Biochemist: The target is muconolactone Delta-isomerase: MALFHVRMDVAIPRDLDPKVRDETIAKEKAYSQELQRSGKWPEIWRIVGQYSNISIFDVESADELHEILWNLPLFPYMNIEIMPLTKHGSDVK

The starting nanobody, numbered sequentially like the target, is: EVQLVESGGGLVQAGGSLGLSCSASGLILRYYANGWYRQAPGKQREFVARIFNPSNIGYADTVKGRFTISRDNAKNTVYLQMNSLKPEDTAVYYCSSLRNGRERYWGQGTLVTVSS

Predicted starting complex, target first:
């Protein structure tokens, strides 16, 4: 298993049809919730005041993370920053 | 230099069909959300259709069931198949590509005229 810190900044264009926007957002929510329930997306946090999140992914590889992110319904509207993580020597778990 | 070039516009009778193409150079379309917009004289540009991949497609309500967007990645080209055309579909049609929420390009437009 590999851990990744991921920051996603979302900017949906204002000229996207409101129904298409709302449908895409709904698909995004369902997709992320399925992954959260599967344990692959254990942490998602709102960055206060921004349409942005900080997330932790627990996946098998960078290839799996890439596939997950690429298939996000909002992917074309996101700027994504990734930082690989590993266990810290001070961790009591 | 990035260029998006639309083609396939023309005059067609109501009830007819027309296919538009948008060829890209200087970018690889499959990394972008690709879309079609249209602008009728004296009106604001409006959304028509968008594709990112075959499972991520959207249409304006006014064209649902009549228009189909598709992309050929090998040809780096986006298409808009327009069926059951109406006079109110008369507009200049623009191809657009967007990624990362901010990187956006437009074509020059192609005129579609639907006569009654």

Structural biologist: Every structure and binding effect here is a computed prediction, not a measurement.

Biochemist: The binder's G101, in CDR3, makes a backbone-to-backbone hydrogen bond with target P76. Is G101S better, worse or a tie?

Structural biologist: Worse, by prediction, so the starting design remains the parent. Serine rests against target A11 and Y77, but the hydrogen bond is gone. Glycine probably permits a backbone shape that a side chain disturbs.

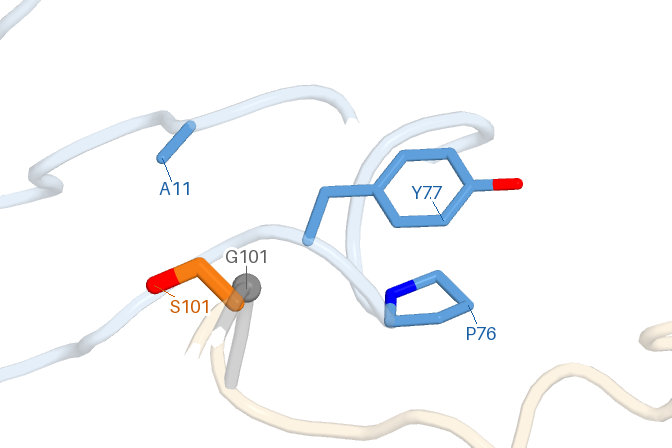
G101S beside target A11, P76 and Y77, with the old residue gray, the new one orange and the target's residues blue. The close-ups each come from a single predicted structure, whose polar contacts are dashed; the discussion ignores those that don't recur across predictions.

Biochemist: Y59, in CDR2, only grazes target V20. Does Y59V outperform the parent?

Structural biologist: Yes, it is predicted to bind better and becomes the parent. Valine also just grazes V20, so the contacts don't explain the gain.

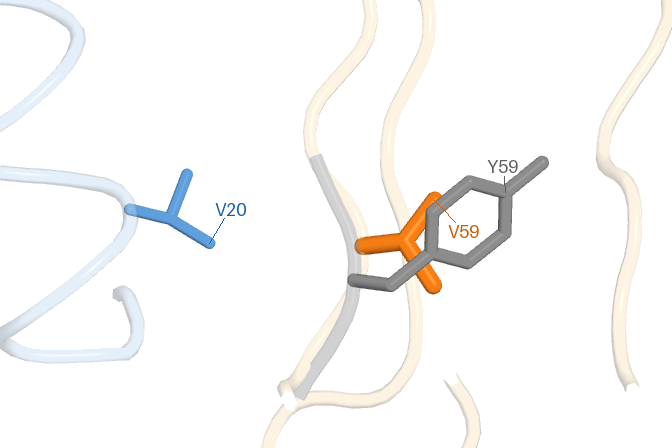
Y59V with target V20.

Biochemist: Give me a call on V59F, at that same marginal contact: keep, cut or indifferent?

Structural biologist: Cut; predicted binding worsens. Phenylalanine hardly reaches target V20 either. Both aromatic residues trail valine, perhaps because a beta-branched side chain, which forks next to the backbone, better supports this stretch of the nanobody.

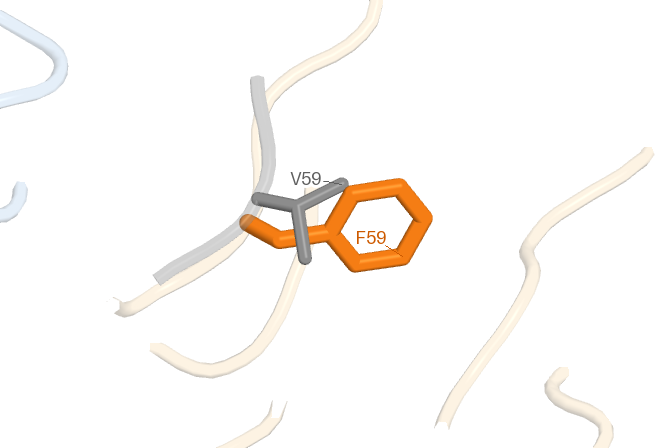
V59F, with no target residue near enough to draw.

Biochemist: F52, in CDR2, nestles against target W70, F75 and P76. Does F52Y tighten or loosen the modelled complex?

Structural biologist: It loosens it greatly, and the binder can no longer be placed reliably. Tyrosine adds only a hydroxyl, so this nonpolar patch may lack either room or a hydrogen-bond partner for it.

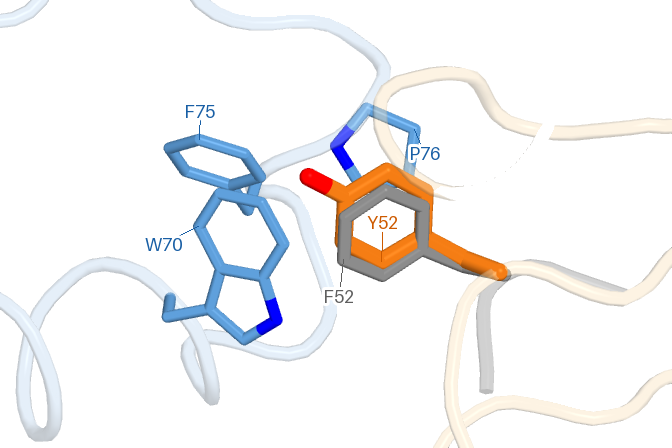
F52Y with target W70, F75 and P76.

Biochemist: R99, in CDR3, merely brushes target P76. What's the verdict on R99Q?

Structural biologist: Strongly unfavourable, with much weaker predicted binding and no trustworthy binding geometry. That faint contact can't explain such a loss. The arginine may instead help hold CDR3 in shape.

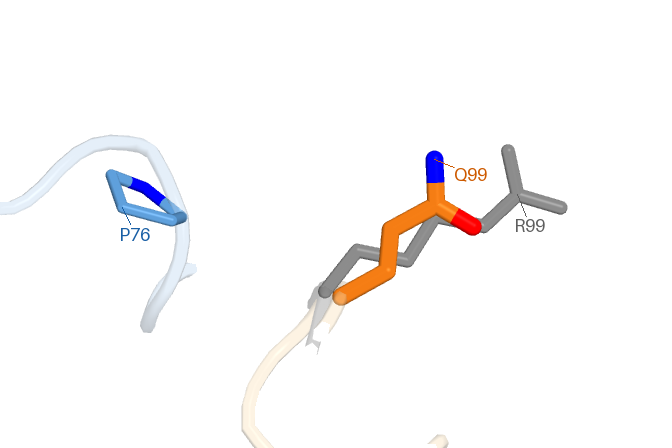
R99Q with target P76.

Biochemist: G58, in CDR2, scarcely reaches target V20. Does binding survive G58L intact?

Structural biologist: Yes, and it is predicted to improve, so G58L joins Y59V in the parent. Leucine lies against target L16 and V20. Elsewhere, binder R50 loses its hydrogen bond to target T24, and binder D61 sits near the similarly charged target E23. Burying more nonpolar surface probably outweighs those changes.

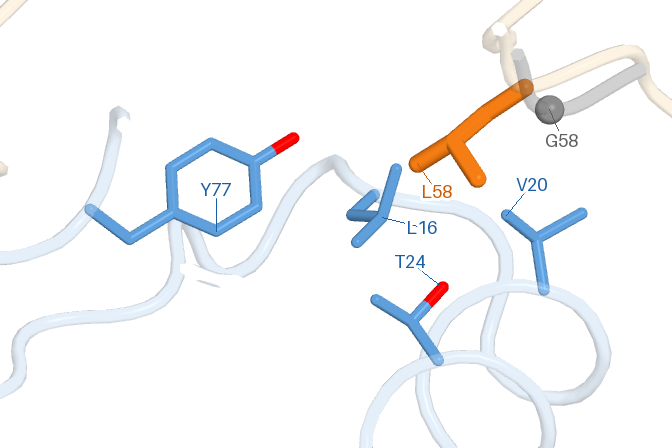
G58L with target L16, V20, T24 and Y77.

Biochemist: L58N replaces the leucine covering target L16 and V20. Better, worse or a tie?

Structural biologist: Far worse in the prediction. Asparagine keeps the V20 contact but loses L16. Binder R50 settles against target Y77 and binder D61 no longer crowds target E23, yet neither rescues the design. A polar amide seems a poor match for this greasy surface, despite being roughly leucine's size.

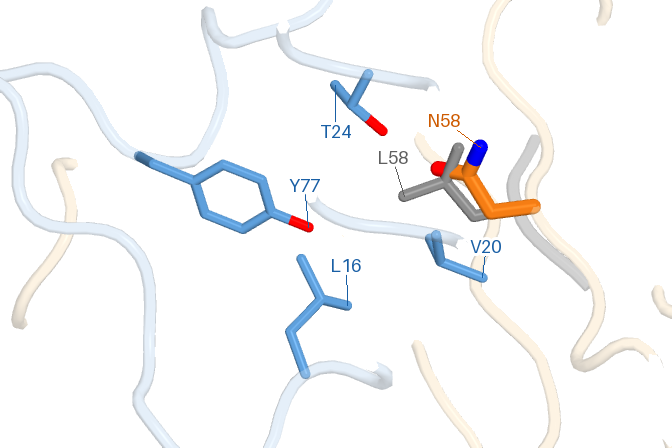
L58N with target L16, V20, T24 and Y77.

Biochemist: Binder G101 still has its backbone hydrogen bond to target P76. Does G101I outperform the parent?

Structural biologist: No, its computed binding is far poorer. Isoleucine reaches target D9, A11 and N79 but, like serine, forfeits the bond. New side-chain contacts apparently can't replace the close backbone approach that glycine allows.

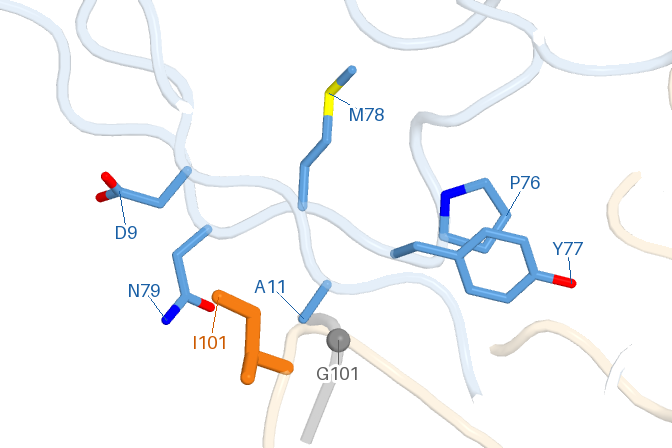
G101I with target D9, A11, P76, Y77, M78 and N79.

Biochemist: N53, in CDR2, lightly touches target W70 and N71. Keep N53D, cut it, or is it indifferent?

Structural biologist: Cut; predicted binding falls sharply. Aspartate only skims W70. Binder N56 also loses its hydrogen bond to the backbone of target P73, and binder L58 leaves target L16. A negative charge may be costly here, since a carboxylate gives up its surrounding water reluctantly.

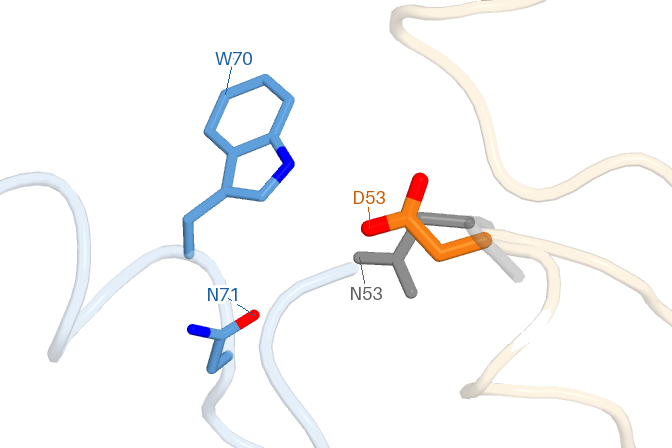
N53D with target W70 and N71.

Biochemist: L98, in CDR3, leans on target Y77. Does L98I tighten or loosen the complex?

Structural biologist: It tightens the modelled complex, and the parent now carries L98I too. Isoleucine still leans on Y77, while binder L58 loses its contact with target L16. The contacts offer no clear explanation, though beta branching might steady the base of CDR3.

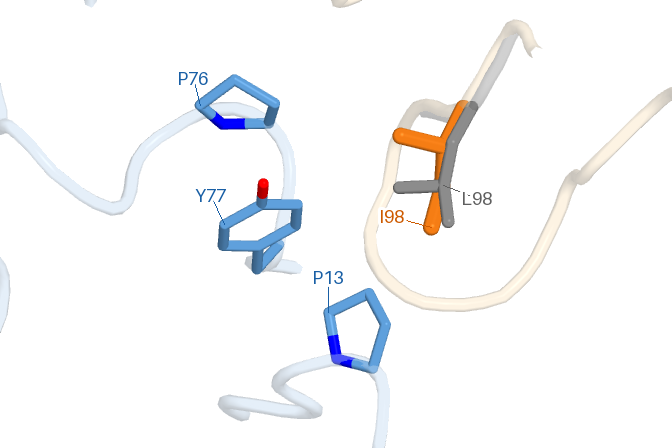
L98I with target P13, P76 and Y77.

Biochemist: Binder V59 remains at the fringe of target V20. What's the verdict on V59I?

Structural biologist: Neutral. Predicted binding is about the same, so valine stays. Isoleucine makes the same glancing contact, and the tie fits a preference for beta-branched residues over aromatic ones here.

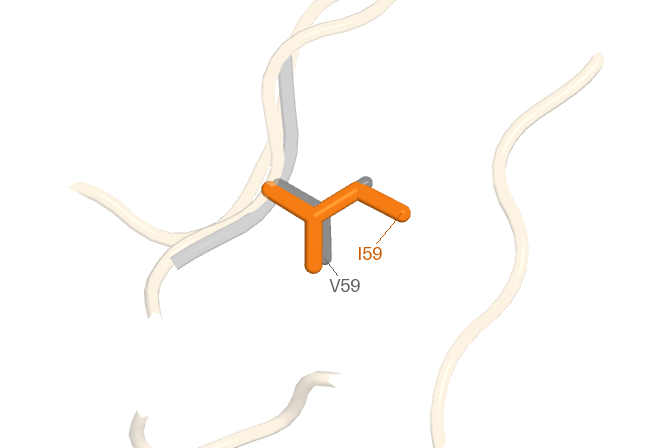
V59I, with no target residue close enough to show.

Biochemist: N100, in CDR3, hydrogen-bonds through its backbone to that of target P76. Does binding survive N100L intact?

Structural biologist: No, it is predicted to weaken severely, leaving the binder's placement uncertain. Leucine has the same backbone groups, so my inference is that asparagine favours the loop conformation that presents them to the target.

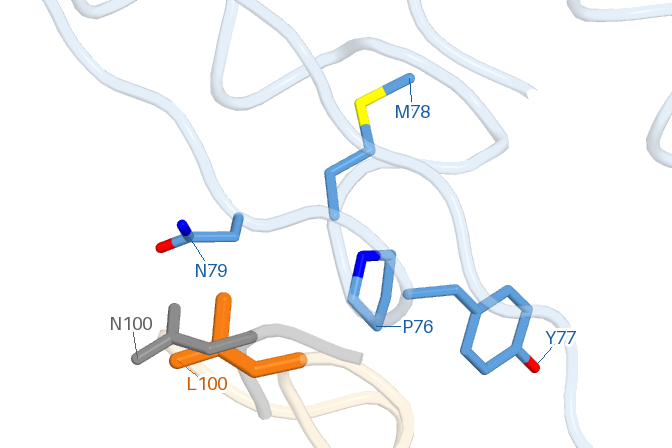
N100L with target P76, Y77, M78 and N79.

Biochemist: Back to binder N53 and its light touch on target W70 and N71. Is N53L better, worse or a tie?

Structural biologist: A predicted tie, so asparagine stays. Leucine makes fuller contact with both residues without any evident benefit. Since this position accepts a neutral amide or a hydrocarbon, charge looks like the trouble with aspartate.

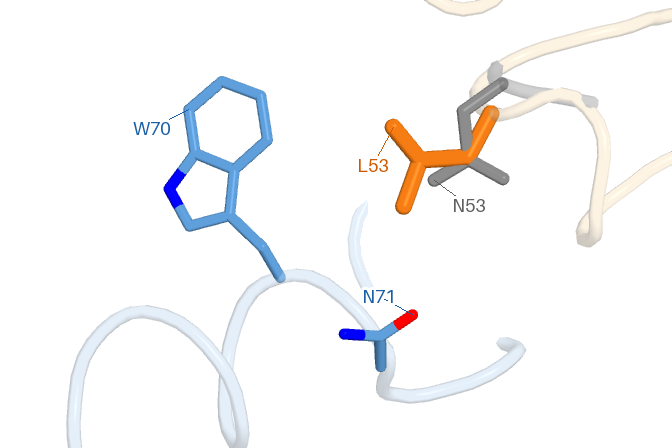
N53L with target W70 and N71.

Biochemist: R104, in CDR3, forms a salt bridge with target D15. Does R104E outperform the parent?

Structural biologist: No, it underperforms badly in the model. Glutamate finds no lasting contact with the target, and binder F47, in the framework, loses its contact with target D17. Reversing the charge probably turns attraction to D15 into repulsion.

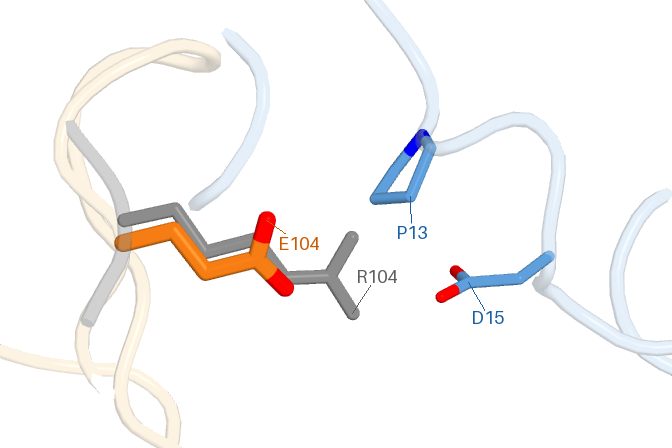
R104E with target P13 and D15.

Biochemist: R50, in CDR2, hydrogen-bonds to target Y77. What's your call on R50S: keep, cut or indifferent?

Structural biologist: Indifferent; computed binding is flat, and the parent retains arginine. Serine loses the bond and hardly meets Y77. That bond seems to add little, perhaps because water can satisfy the same groups.

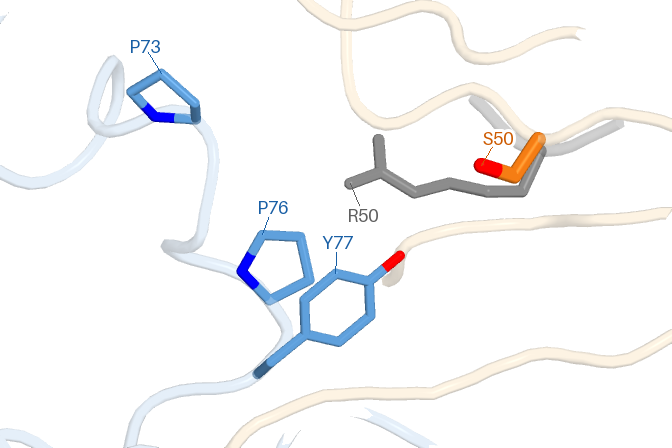
R50S with target P73, P76 and Y77.

Biochemist: R104K puts lysine in place of the binder arginine that pairs with target D15. Does binding survive intact?

Structural biologist: No, predicted binding drops steeply. Lysine only brushes target P13 and D15, without a salt bridge. Binder Y31 and F47 lose their contacts with target W70 and D17 respectively, although binder R50 gains packing against target Y77. Positive charge alone seems insufficient, and the pairing may need arginine's reach and flat, forked end.

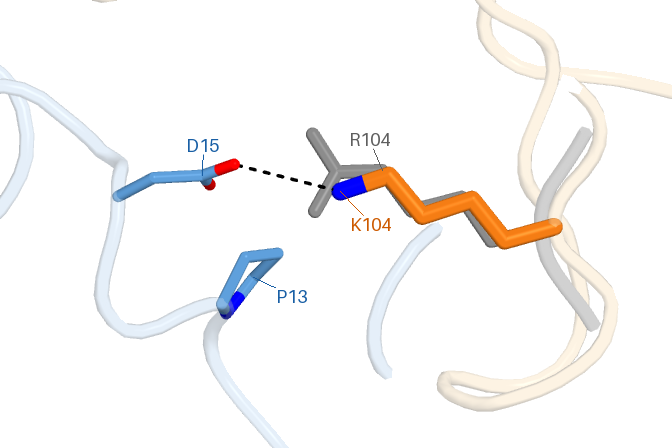
R104K with target P13 and D15.

Biochemist: Which design is best overall?

Structural biologist: The one carrying G58L, Y59V and L98I. It is predicted to bind far better than the start, and its interface is modelled with confidence.

Its sequence is: EVQLVESGGGLVQAGGSLGLSCSASGLILRYYANGWYRQAPGKQREFVARIFNPSNILVADTVKGRFTISRDNAKNTVYLQMNSLKPEDTAVYYCSSIRNGRERYWGQGTLVTVSS

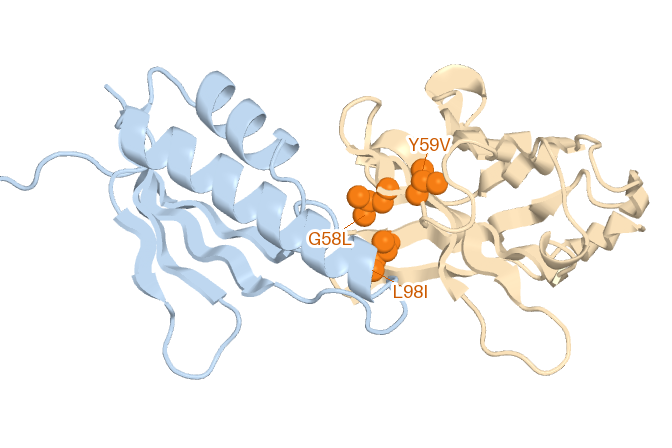
The whole final complex, with the target pale blue, the binder pale orange and the side chains of G58L, Y59V and L98I as orange spheres.

Biochemist: So what does this target want from a binder?

Structural biologist: The predictions favour nonpolar cover over two patches. Around target W70, F75, P76 and Y77, that means phenylalanine at binder position 52 and isoleucine rather than leucine at 98. Around target L16 and V20, it means leucine at binder position 58, resting on V20. Next door, position 59 does best with valine or isoleucine despite hardly meeting the target.

They also favour precise polar anchors from CDR3: N100 and G101 for backbone bonds to target P76, and R104 for the salt bridge to target D15. Binder R99 is worth retaining, possibly for loop shape. Binder Y31, A33, Y37, F47, N56 and D61 also contact the target, but no mutation tests them. There is some freedom at binder position 50, which tolerates serine, and at 53, which tolerates leucine.

In the binder, the predictions argue against tyrosine at 52, aspartate at 53, asparagine at 58, aromatic rings at 59, glutamine at 99, leucine at 100, a side chain at 101, and replacing arginine at 104, even with lysine.